# Substitutions in a nanobody against a bacterial response regulator

The nanobody described here covered a patch of a bacterial response regulator formed by two helices and their neighbouring loops. This surface mixed aliphatic and aromatic side chains with acidic and basic ones. The sequence shown may represent a single domain of the protein.

Target sequence: MEKKAKILVIDDDPDVTEATTIILEAQGYEVITAHDGIEGLQKIKEEVPDLIILDLLMPRLDGFGVVRELKENPRYAKYDDIPILILTAVREDASRRRYELETGLEMDVDDYVEKPTPPEELLHRVAKLLGKKKGG

Starting nanobody (VHH): DVQLVESGGGLVQPGGSLRLSCVASGFTFSSYDMGWVRQAPGKGLEWVSEIWTDGETAYADSVKGRFAISRDNAKNTLYLQMNRLKPEDTAVYYCARGELYIGYIEYAGQGTQVTVSS

Structure prediction before any mutation:
């Protein structure tokens, strides 16, 4: 059974998307990329990925905006069970404070990884999140 | 280039009705969620309503039950039927494309004025 999980990588840095794609494809994952939050949200609707890897600092709609849409907007309610792994240079405590200040809510993401991270650590966290989603 | 052109605004008494139209061009209209935002005098933009590509709709609490959004994909046209209008509905109404719920507007038209006054 040759079933591949589909992973969407949303990051405006082409070096990051290229490197992440290489790491993930080497493990047999199907990788879709988006370079900002608008493209990312469109790709979520079009591709319905099994996992989202999301950078926070991007032009136009940033990653905080993507999380707000996915968790607060009824338009995206049917995608609520897709796990979100934050992969970003921003410190986790700062990001959570910013999100809470702007929205009054906790940032509801499934994992948070600060860049840079070793490839094997990223792969471990990805596999862990995909294992939880496949519980059915 | 993307263009959105609103029409149908005007002066109306409280309790009256208006129907706004928005003709879209420069993109595949049927592939995008579309909506309305408004700006009352001296205020910021307020999200009003959105209609999705699958035809489902959402409304701000302030207009639920009074406003009805619709689209005609064959005519590249978005509509807003506004009933039981109140003075607080007075605003410039903009047809828009974007992530409107969180205030991100990718494109909007020039707007059409709606004035509700007795």
């Amino acid at each position: 059974m040759e079933k591949k999980a589909k992973i969407l990588v949303i990051d405006d840095d082409p070096d990051v998307t290229e490197a992440t794609t290489i790491i993930l494809e080497a493990q047999g994952y199907e990788v879709i990329t988006a370079h900002d939050g608008i493209e990312g949200l469109q790709k979520i609707k079009e591709e319905v990925p099994d996992l989202i890897i999301l950078d926070l600092l991007m032009p136009r709609l940033d990653g905080f905006g993507v999380v707000r849409e996915l968790k607060e907007n009824p338009r995206y309610a049917k995608y609520d069970d897709i796990p979100i792994l934050i992969l970003t240079a921003v410190r986790e405590d700062a990001s959570r404070r910013r999100y809470e200040l702007e929205t009054g809510l906790e940032m509801d993401v499934d994992d948070y990884v600060e860049k840079p991270t070793p490839p094997e650590e990223l792969l471990h966290r990805v596999a862990k999140l995909l294992g939880k989603k496949k519980g059915g | 280039d993307v263009q959105l052109v609103e029409s149908g605004g005007g002066l109306v008494q409280p309790g009256g009705s208006l129907r706004l139209s928005c003709v879209a061009s420069g993109f595949t209209f049927s592939s995008y969620d579309m909506g309305w935002v408004r700006q009352a005098p001296g205020k910021g933009l307020e999200w009003v309503s959105e209609i999705w590509t699958d035809g489902e709709t959402a409304y701000a609490d302030s207009v639920k039950g009074r406003f009805a959004i619709s689209r005609d994909n064959a005519k590249n046209t978005l509509y807003l039927q506004m009933n039981r209008l109140k003075p607080e509905d007075t605003a410039v109404y903009y047809c828009a494309r974007g992530e409107l719920y969180i205030g991100y507007i990718e494109y909007a038209g020039q707007g059409t004025q709606v004035t509700v006054s007795s």

All structures and changes in binding were computed, and none was measured. Numbering runs sequentially along each chain and does not follow an antibody scheme. Residues belong to the binder unless identified as the target's.

In the starting model, Asp33 formed salt bridges with target Lys45 and Arg75, while Trp52 and Tyr101 lay against the target loop around Pro74. Glu99 hydrogen-bonded to target Tyr76 and touched target Ile38 and Leu41. Ile102 rested on target Leu61, Gly65, Arg68 and Glu69, Tyr104 on target Ile38 and Arg60, and Glu106 on target Ile38. Each variant was built from, and compared with, the best design up to that point, called the baseline.

## Variant 1: p.Ser31His

The substitution p.Ser31His was predicted to boost binding, and it entered the baseline. Position 31 lies in the first binding loop, CDR1. Neither the small serine nor the larger histidine kept a consistent contact with the target, so the contacts did not explain the gain.

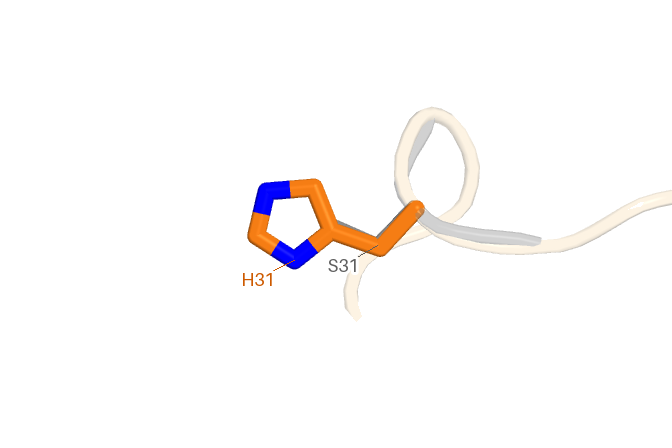
Close-up of p.Ser31His with the old binder laid onto the new pose, the old side chain in gray and the new in orange; target residues, blue in these close-ups, are too distant to appear here. The close-ups each come from a single predicted structure, whose polar contacts are dashed; the text goes by what most predictions agree on, which may be fewer bonds.

## Variant 2: p.Asp33Gly

With p.Asp33Gly, predicted binding was greatly reduced, and Asp33 was retained. This CDR1 aspartate had paired its carboxylate with target Lys45 and Arg75 and had also lain against that arginine. Glycine offers no side chain, and the variant could not be placed reliably on the target. The charge pairing probably helped to anchor the nanobody, although extra backbone flexibility could also have contributed to the loss.

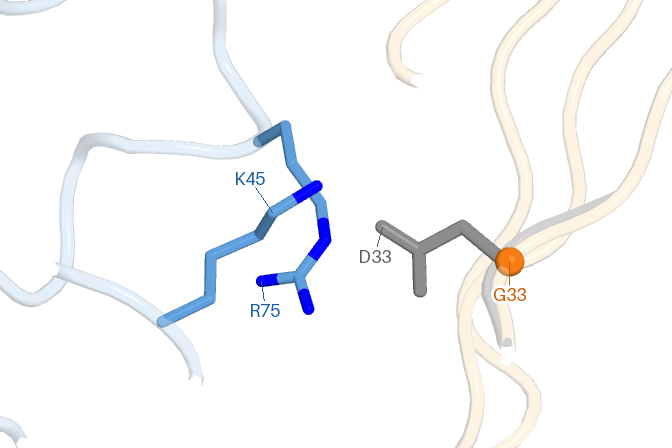
The p.Asp33Gly variant laid onto the earlier design's pose, with target Lys45 and Arg75.

## Variant 3: p.Asp54Glu

Predicted binding was essentially unchanged by p.Asp54Glu, which was not adopted. In CDR2, Asp54 formed a salt bridge with target Lys78. Glutamate, longer by a methylene group, kept that pairing and also reached target Arg75. The added attraction may have been offset by the cost of ordering and desolvating a more flexible charged side chain.

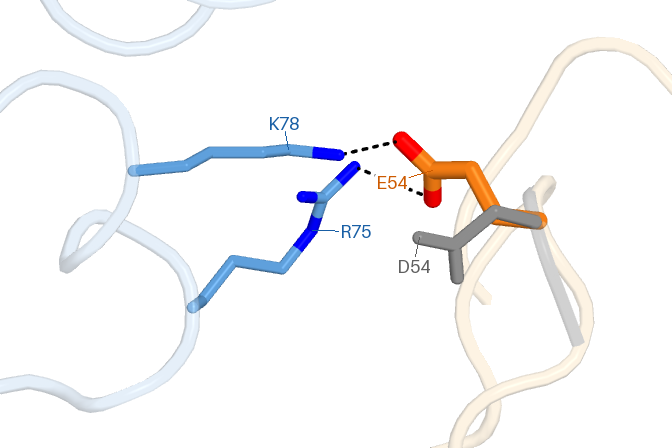
Close-up of p.Asp54Glu with target Arg75 and Lys78.

## Variant 4: p.Leu100Ile/p.Ile102Ser/p.Tyr104Ile

The combination p.Leu100Ile/p.Ile102Ser/p.Tyr104Ile was predicted to bind about as well as the baseline, which stayed in place. All three positions lie in CDR3. Residue 100 had no persistent partner as either leucine or isoleucine. Position 102 exchanged packing against target Leu61 and Glu69 for a hydrogen bond to that glutamate, and position 104 moved from target Ile38 and Arg60 to target Glu69.

The nanobody also shifted on the surface. The His31 backbone now hydrogen-bonded to target Gln42, Tyr32 leaned on the same glutamine, and Glu99 packed against target Tyr76. In return, Trp52 left target Pro74 and Glu99 left target Ile38. Gains and losses appeared to cancel.

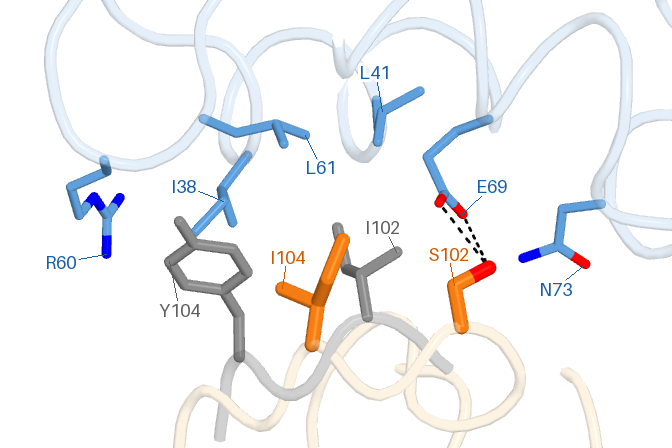
Close-up of p.Tyr104Ile and p.Ile102Ser with target Ile38, Leu41, Arg60, Leu61, Glu69 and Asn73.

## Variant 5: p.Asp33Phe/p.Asp54Glu/p.Ile102Val

The variant carrying p.Asp33Phe/p.Asp54Glu/p.Ile102Val was a far poorer predicted binder and was set aside. In the baseline, Asp33 paired with target Lys45 and Arg75, Asp54 paired with target Lys78, and Ile102 touched target Leu61 and Glu69. The variant gave no dependable binding geometry to compare with these.

A bulky, uncharged ring at position 33 was the likeliest cause, since removing that carboxylate had already been costly and Glu54 alone had been tolerated. The effect of the shorter Val102 was not isolated.

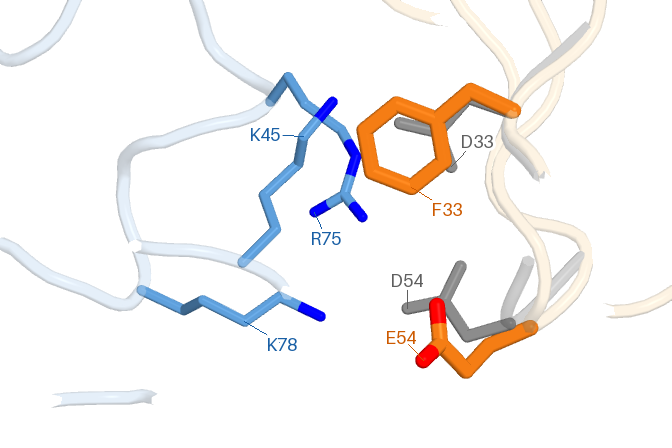
The substitutions p.Asp33Phe and p.Asp54Glu laid onto the earlier design's pose, with target Lys45, Arg75 and Lys78.

## Variant 6: p.Ile102Ser

On its own, p.Ile102Ser was predicted to diminish binding, so the baseline kept isoleucine. Serine made a hydrogen bond to target Glu69 but gave up the packing of the branched side chain against target Leu61 and Glu69. In this background, a polar bond that competes with water apparently did not repay the lost nonpolar contact.

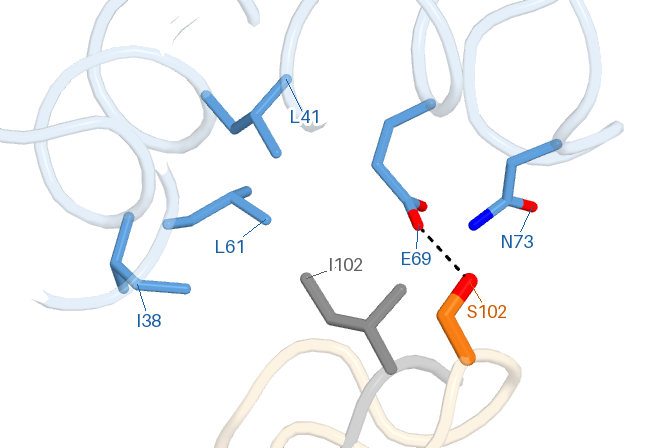
Close-up of p.Ile102Ser with target Ile38, Leu41, Leu61, Glu69 and Asn73.

## Variant 7: p.Tyr104Ile

The single substitution p.Tyr104Ile was expected to reduce affinity and was not kept. Tyrosine had lain against target Ile38 and Arg60, whereas isoleucine touched target Ile38 and Leu61. Elsewhere, Trp52 lost its contact with target Pro74. An aromatic ring is a good partner for arginine, so the loss of that packing may have mattered, as may the change at Trp52.

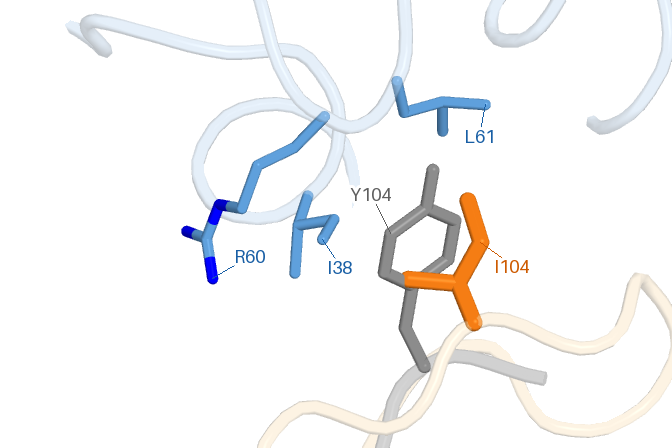
Close-up of p.Tyr104Ile with target Ile38, Arg60 and Leu61.

## Variant 8: p.Asp54Glu/p.Ile102Ser/p.Tyr104Ile

With p.Asp54Glu/p.Ile102Ser/p.Tyr104Ile, the nanobody was predicted to bind more tightly, and all three substitutions joined His31 in the baseline. Glu54 paired with target Arg75 as well as target Lys78. Ser102 replaced the isoleucine's packing with a hydrogen bond to target Glu69, and Ile104 settled against that glutamate, away from target Ile38 and Arg60.

The binder shifted, with contact changes much like those of variant 4. The His31 backbone and Tyr32 engaged target Gln42, and Glu99 traded packing against target Ile38 for target Tyr76.

Taken singly, one of these substitutions had been neutral and two unfavorable, so the benefit belonged to the combination. One plausible reading is that the smaller residues at 102 and 104 together allowed a new seating, in which the reach of Glu54 became useful. Variant 4 did not isolate the role of Glu54, because it also differed at position 100.

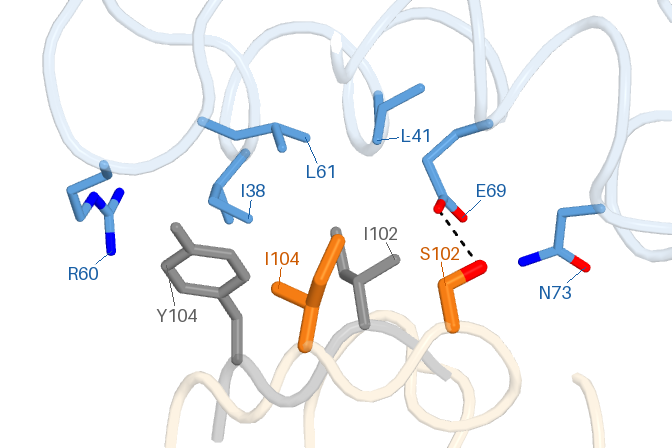
Close-up of p.Tyr104Ile and p.Ile102Ser beside target Ile38, Leu41, Arg60, Leu61, Glu69 and Asn73.

## Variant 9: p.Glu99Gln

The substitution p.Glu99Gln left predicted binding about the same, and Glu99 stayed. The glutamate sat between opposite charges, forming a salt bridge with target Lys45 while lying close to target Glu69. Neutral glutamine lost the salt bridge but packed against target Glu69 without repulsion. It preserved the packing against target Leu41 and Tyr76 and the hydrogen bond to that tyrosine. Removing an attraction and a repulsion together probably left little net effect.

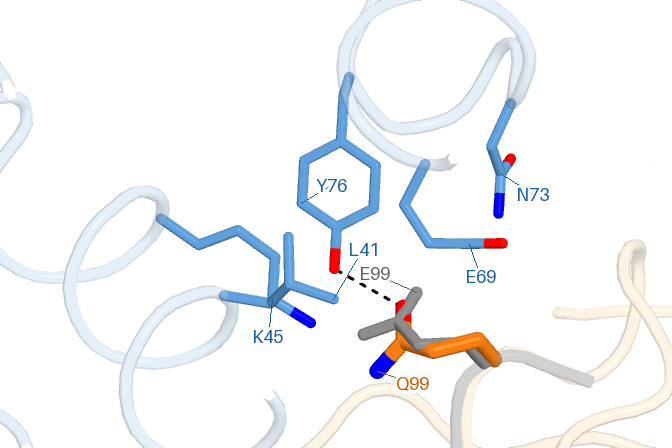
Close-up of p.Glu99Gln with target Leu41, Lys45, Glu69, Asn73 and Tyr76.

## Variant 10: p.His31Arg/p.Glu54Asp/p.Ser102Ile

Predicted binding was sharply reduced by p.His31Arg/p.Glu54Asp/p.Ser102Ile, and none of the three was carried forward. Arg31 kept the backbone hydrogen bond to target Gln42 and added a salt bridge with target Glu46. The shorter Asp54 held target Lys78 but no longer reached target Arg75. Ile102 regained packing against target Leu61 and Glu69 at the cost of the serine's hydrogen bond. In addition, Glu99 stopped packing against target Tyr76, and Tyr101 came off target Pro74.

The reversions at 54 and 102 probably broke up the cooperating set from variant 8, though this variant could not apportion the loss.

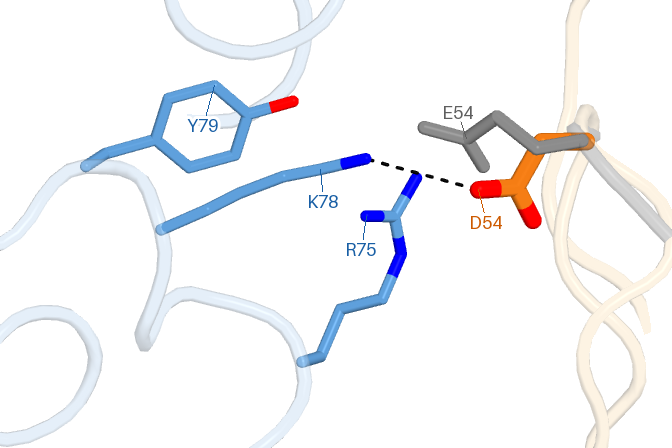
Close-up of p.Glu54Asp with target Arg75, Lys78 and Tyr79.

## Variant 11: p.Gly103Leu

The substitution p.Gly103Leu was expected to enhance affinity and became part of the baseline. Neither residue made a lasting contact with the target, so any explanation was indirect. Leucine permits fewer backbone conformations than glycine and may have steadied CDR3 between the contacting residues Ser102 and Ile104.

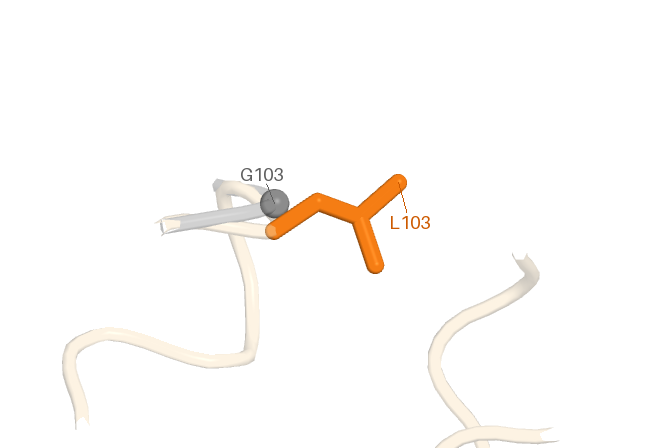
Close-up of p.Gly103Leu, with no target residue near enough to be drawn.

## Variant 12: p.Trp52Phe/p.Tyr101Phe/p.Ile104Leu

The nanobody with p.Trp52Phe/p.Tyr101Phe/p.Ile104Leu was predicted to bind much more weakly and was dropped. Each position kept its partners: residue 52 touched target Arg75, residue 101 touched target Asn73 and Pro74, and residue 104 touched target Leu61 and Glu69.

The contacts therefore did not account for the loss, and no single substitution could be blamed. A smaller ring against the arginine, the missing tyrosine hydroxyl or the altered branching at 104 might each have worsened the fit. Substitutions that preserved chemical class were still costly together.

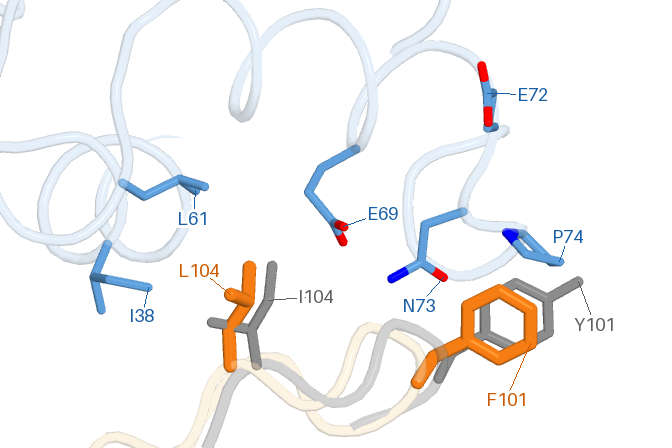
Close-up of p.Tyr101Phe and p.Ile104Leu with target Ile38, Leu61, Glu69, Glu72, Asn73 and Pro74.

## Variant 13: p.Ser102Lys

The substitution p.Ser102Lys was predicted to diminish binding severely, and Ser102 remained. Serine had hydrogen-bonded to target Glu69. Lysine could in principle pair with that carboxylate, yet no convincing complex emerged. Its long side chain may not have fitted against the helix, or its charge may have been repelled by nearby target Arg68.

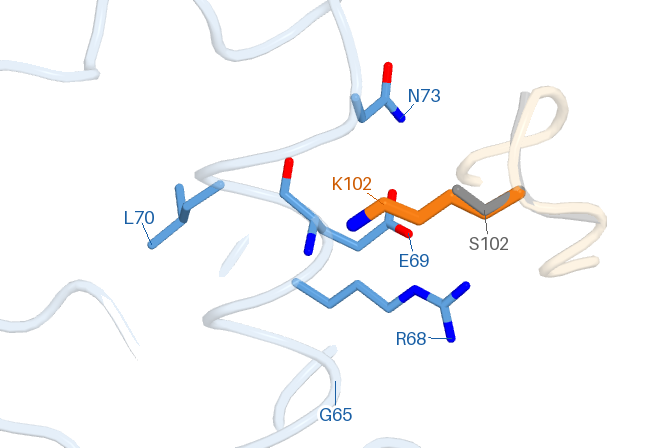
The p.Ser102Lys variant laid onto the earlier design's pose, with target Gly65, Arg68, Glu69, Leu70 and Asn73.

## Variant 14: p.Asp33Asn

Introducing p.Asp33Asn gave a much poorer predicted binder, so the baseline stood. Asparagine is close to aspartate in size and shape but cannot form its salt bridges with target Lys45 and Arg75, and the binder's position became uncertain. Together with the glycine and phenylalanine variants, this pointed to negative charge as the important property at position 33.

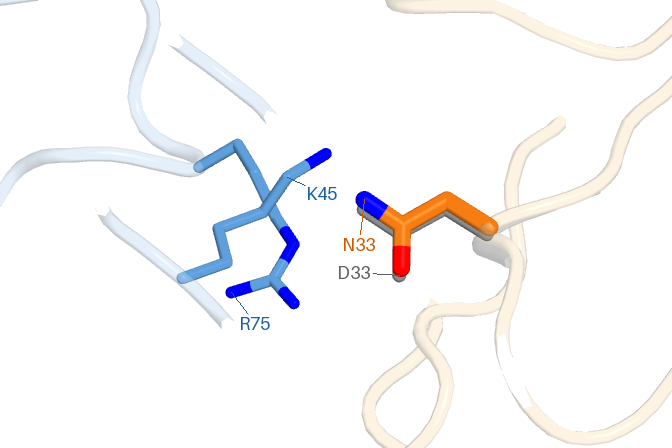
The p.Asp33Asn variant laid onto the earlier design's pose, with target Lys45 and Arg75.

## Variant 15: p.His31Arg

With p.His31Arg, predicted binding was effectively unchanged, and histidine was kept. Arginine preserved the backbone hydrogen bond to target Gln42 and added a salt bridge with target Glu46, perhaps too exposed to water to contribute much. The result suggested that the loss in variant 10 arose mainly from the reversions at 54 and 102, although the baseline had since acquired Leu103.

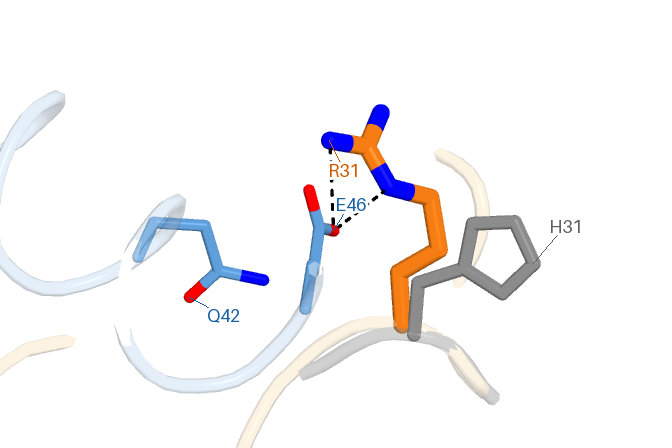
Close-up of p.His31Arg with target Gln42 and Glu46.

## Resulting design: p.Ser31His/p.Asp54Glu/p.Ile102Ser/p.Gly103Leu/p.Tyr104Ile

The best design overall was variant 11, which included the substitutions from variants 1 and 8. It was a far better predicted binder than the starting nanobody, and its interface was modelled with confidence.

Final sequence: DVQLVESGGGLVQPGGSLRLSCVASGFTFSHYDMGWVRQAPGKGLEWVSEIWTEGETAYADSVKGRFAISRDNAKNTLYLQMNRLKPEDTAVYYCARGELYSLIIEYAGQGTQVTVSS

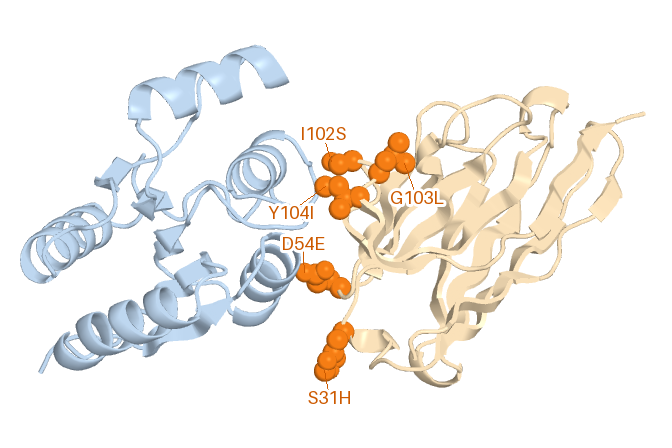
The whole final complex, with the target in pale blue, the binder in pale orange and the side chains that differ from the start as orange spheres.

## What the predictions favored on this target

The clearest preference was for acidic side chains facing target Lys45, Arg75 and Lys78. Asp33 appeared to be the anchor, while Glu54 spanned target Arg75 and Lys78. The predictions favored Glu54 as part of a set, with a small hydrogen-bond donor, Ser102, facing target Glu69 and a branched aliphatic residue, Ile104, against target Leu61 and Glu69.

Around these, the aromatic Trp52 covered target Arg75, and Tyr101 covered target Asn73 and Pro74. Position 99 accepted either glutamate or glutamine against target Leu41 and Tyr76. The His31 backbone and Tyr32 met target Gln42, and Glu106 touched target Ile38. Histidine at 31 and leucine at 103 were each favored without making a steady contact when introduced.

The predictions argued against removing the charge at 33, placing lysine at 102, changing 52, 101 and 104 together to close analogues, or introducing Ser102 or Ile104 alone. An extra salt bridge from position 31 or 54 was not enough by itself to improve predicted binding.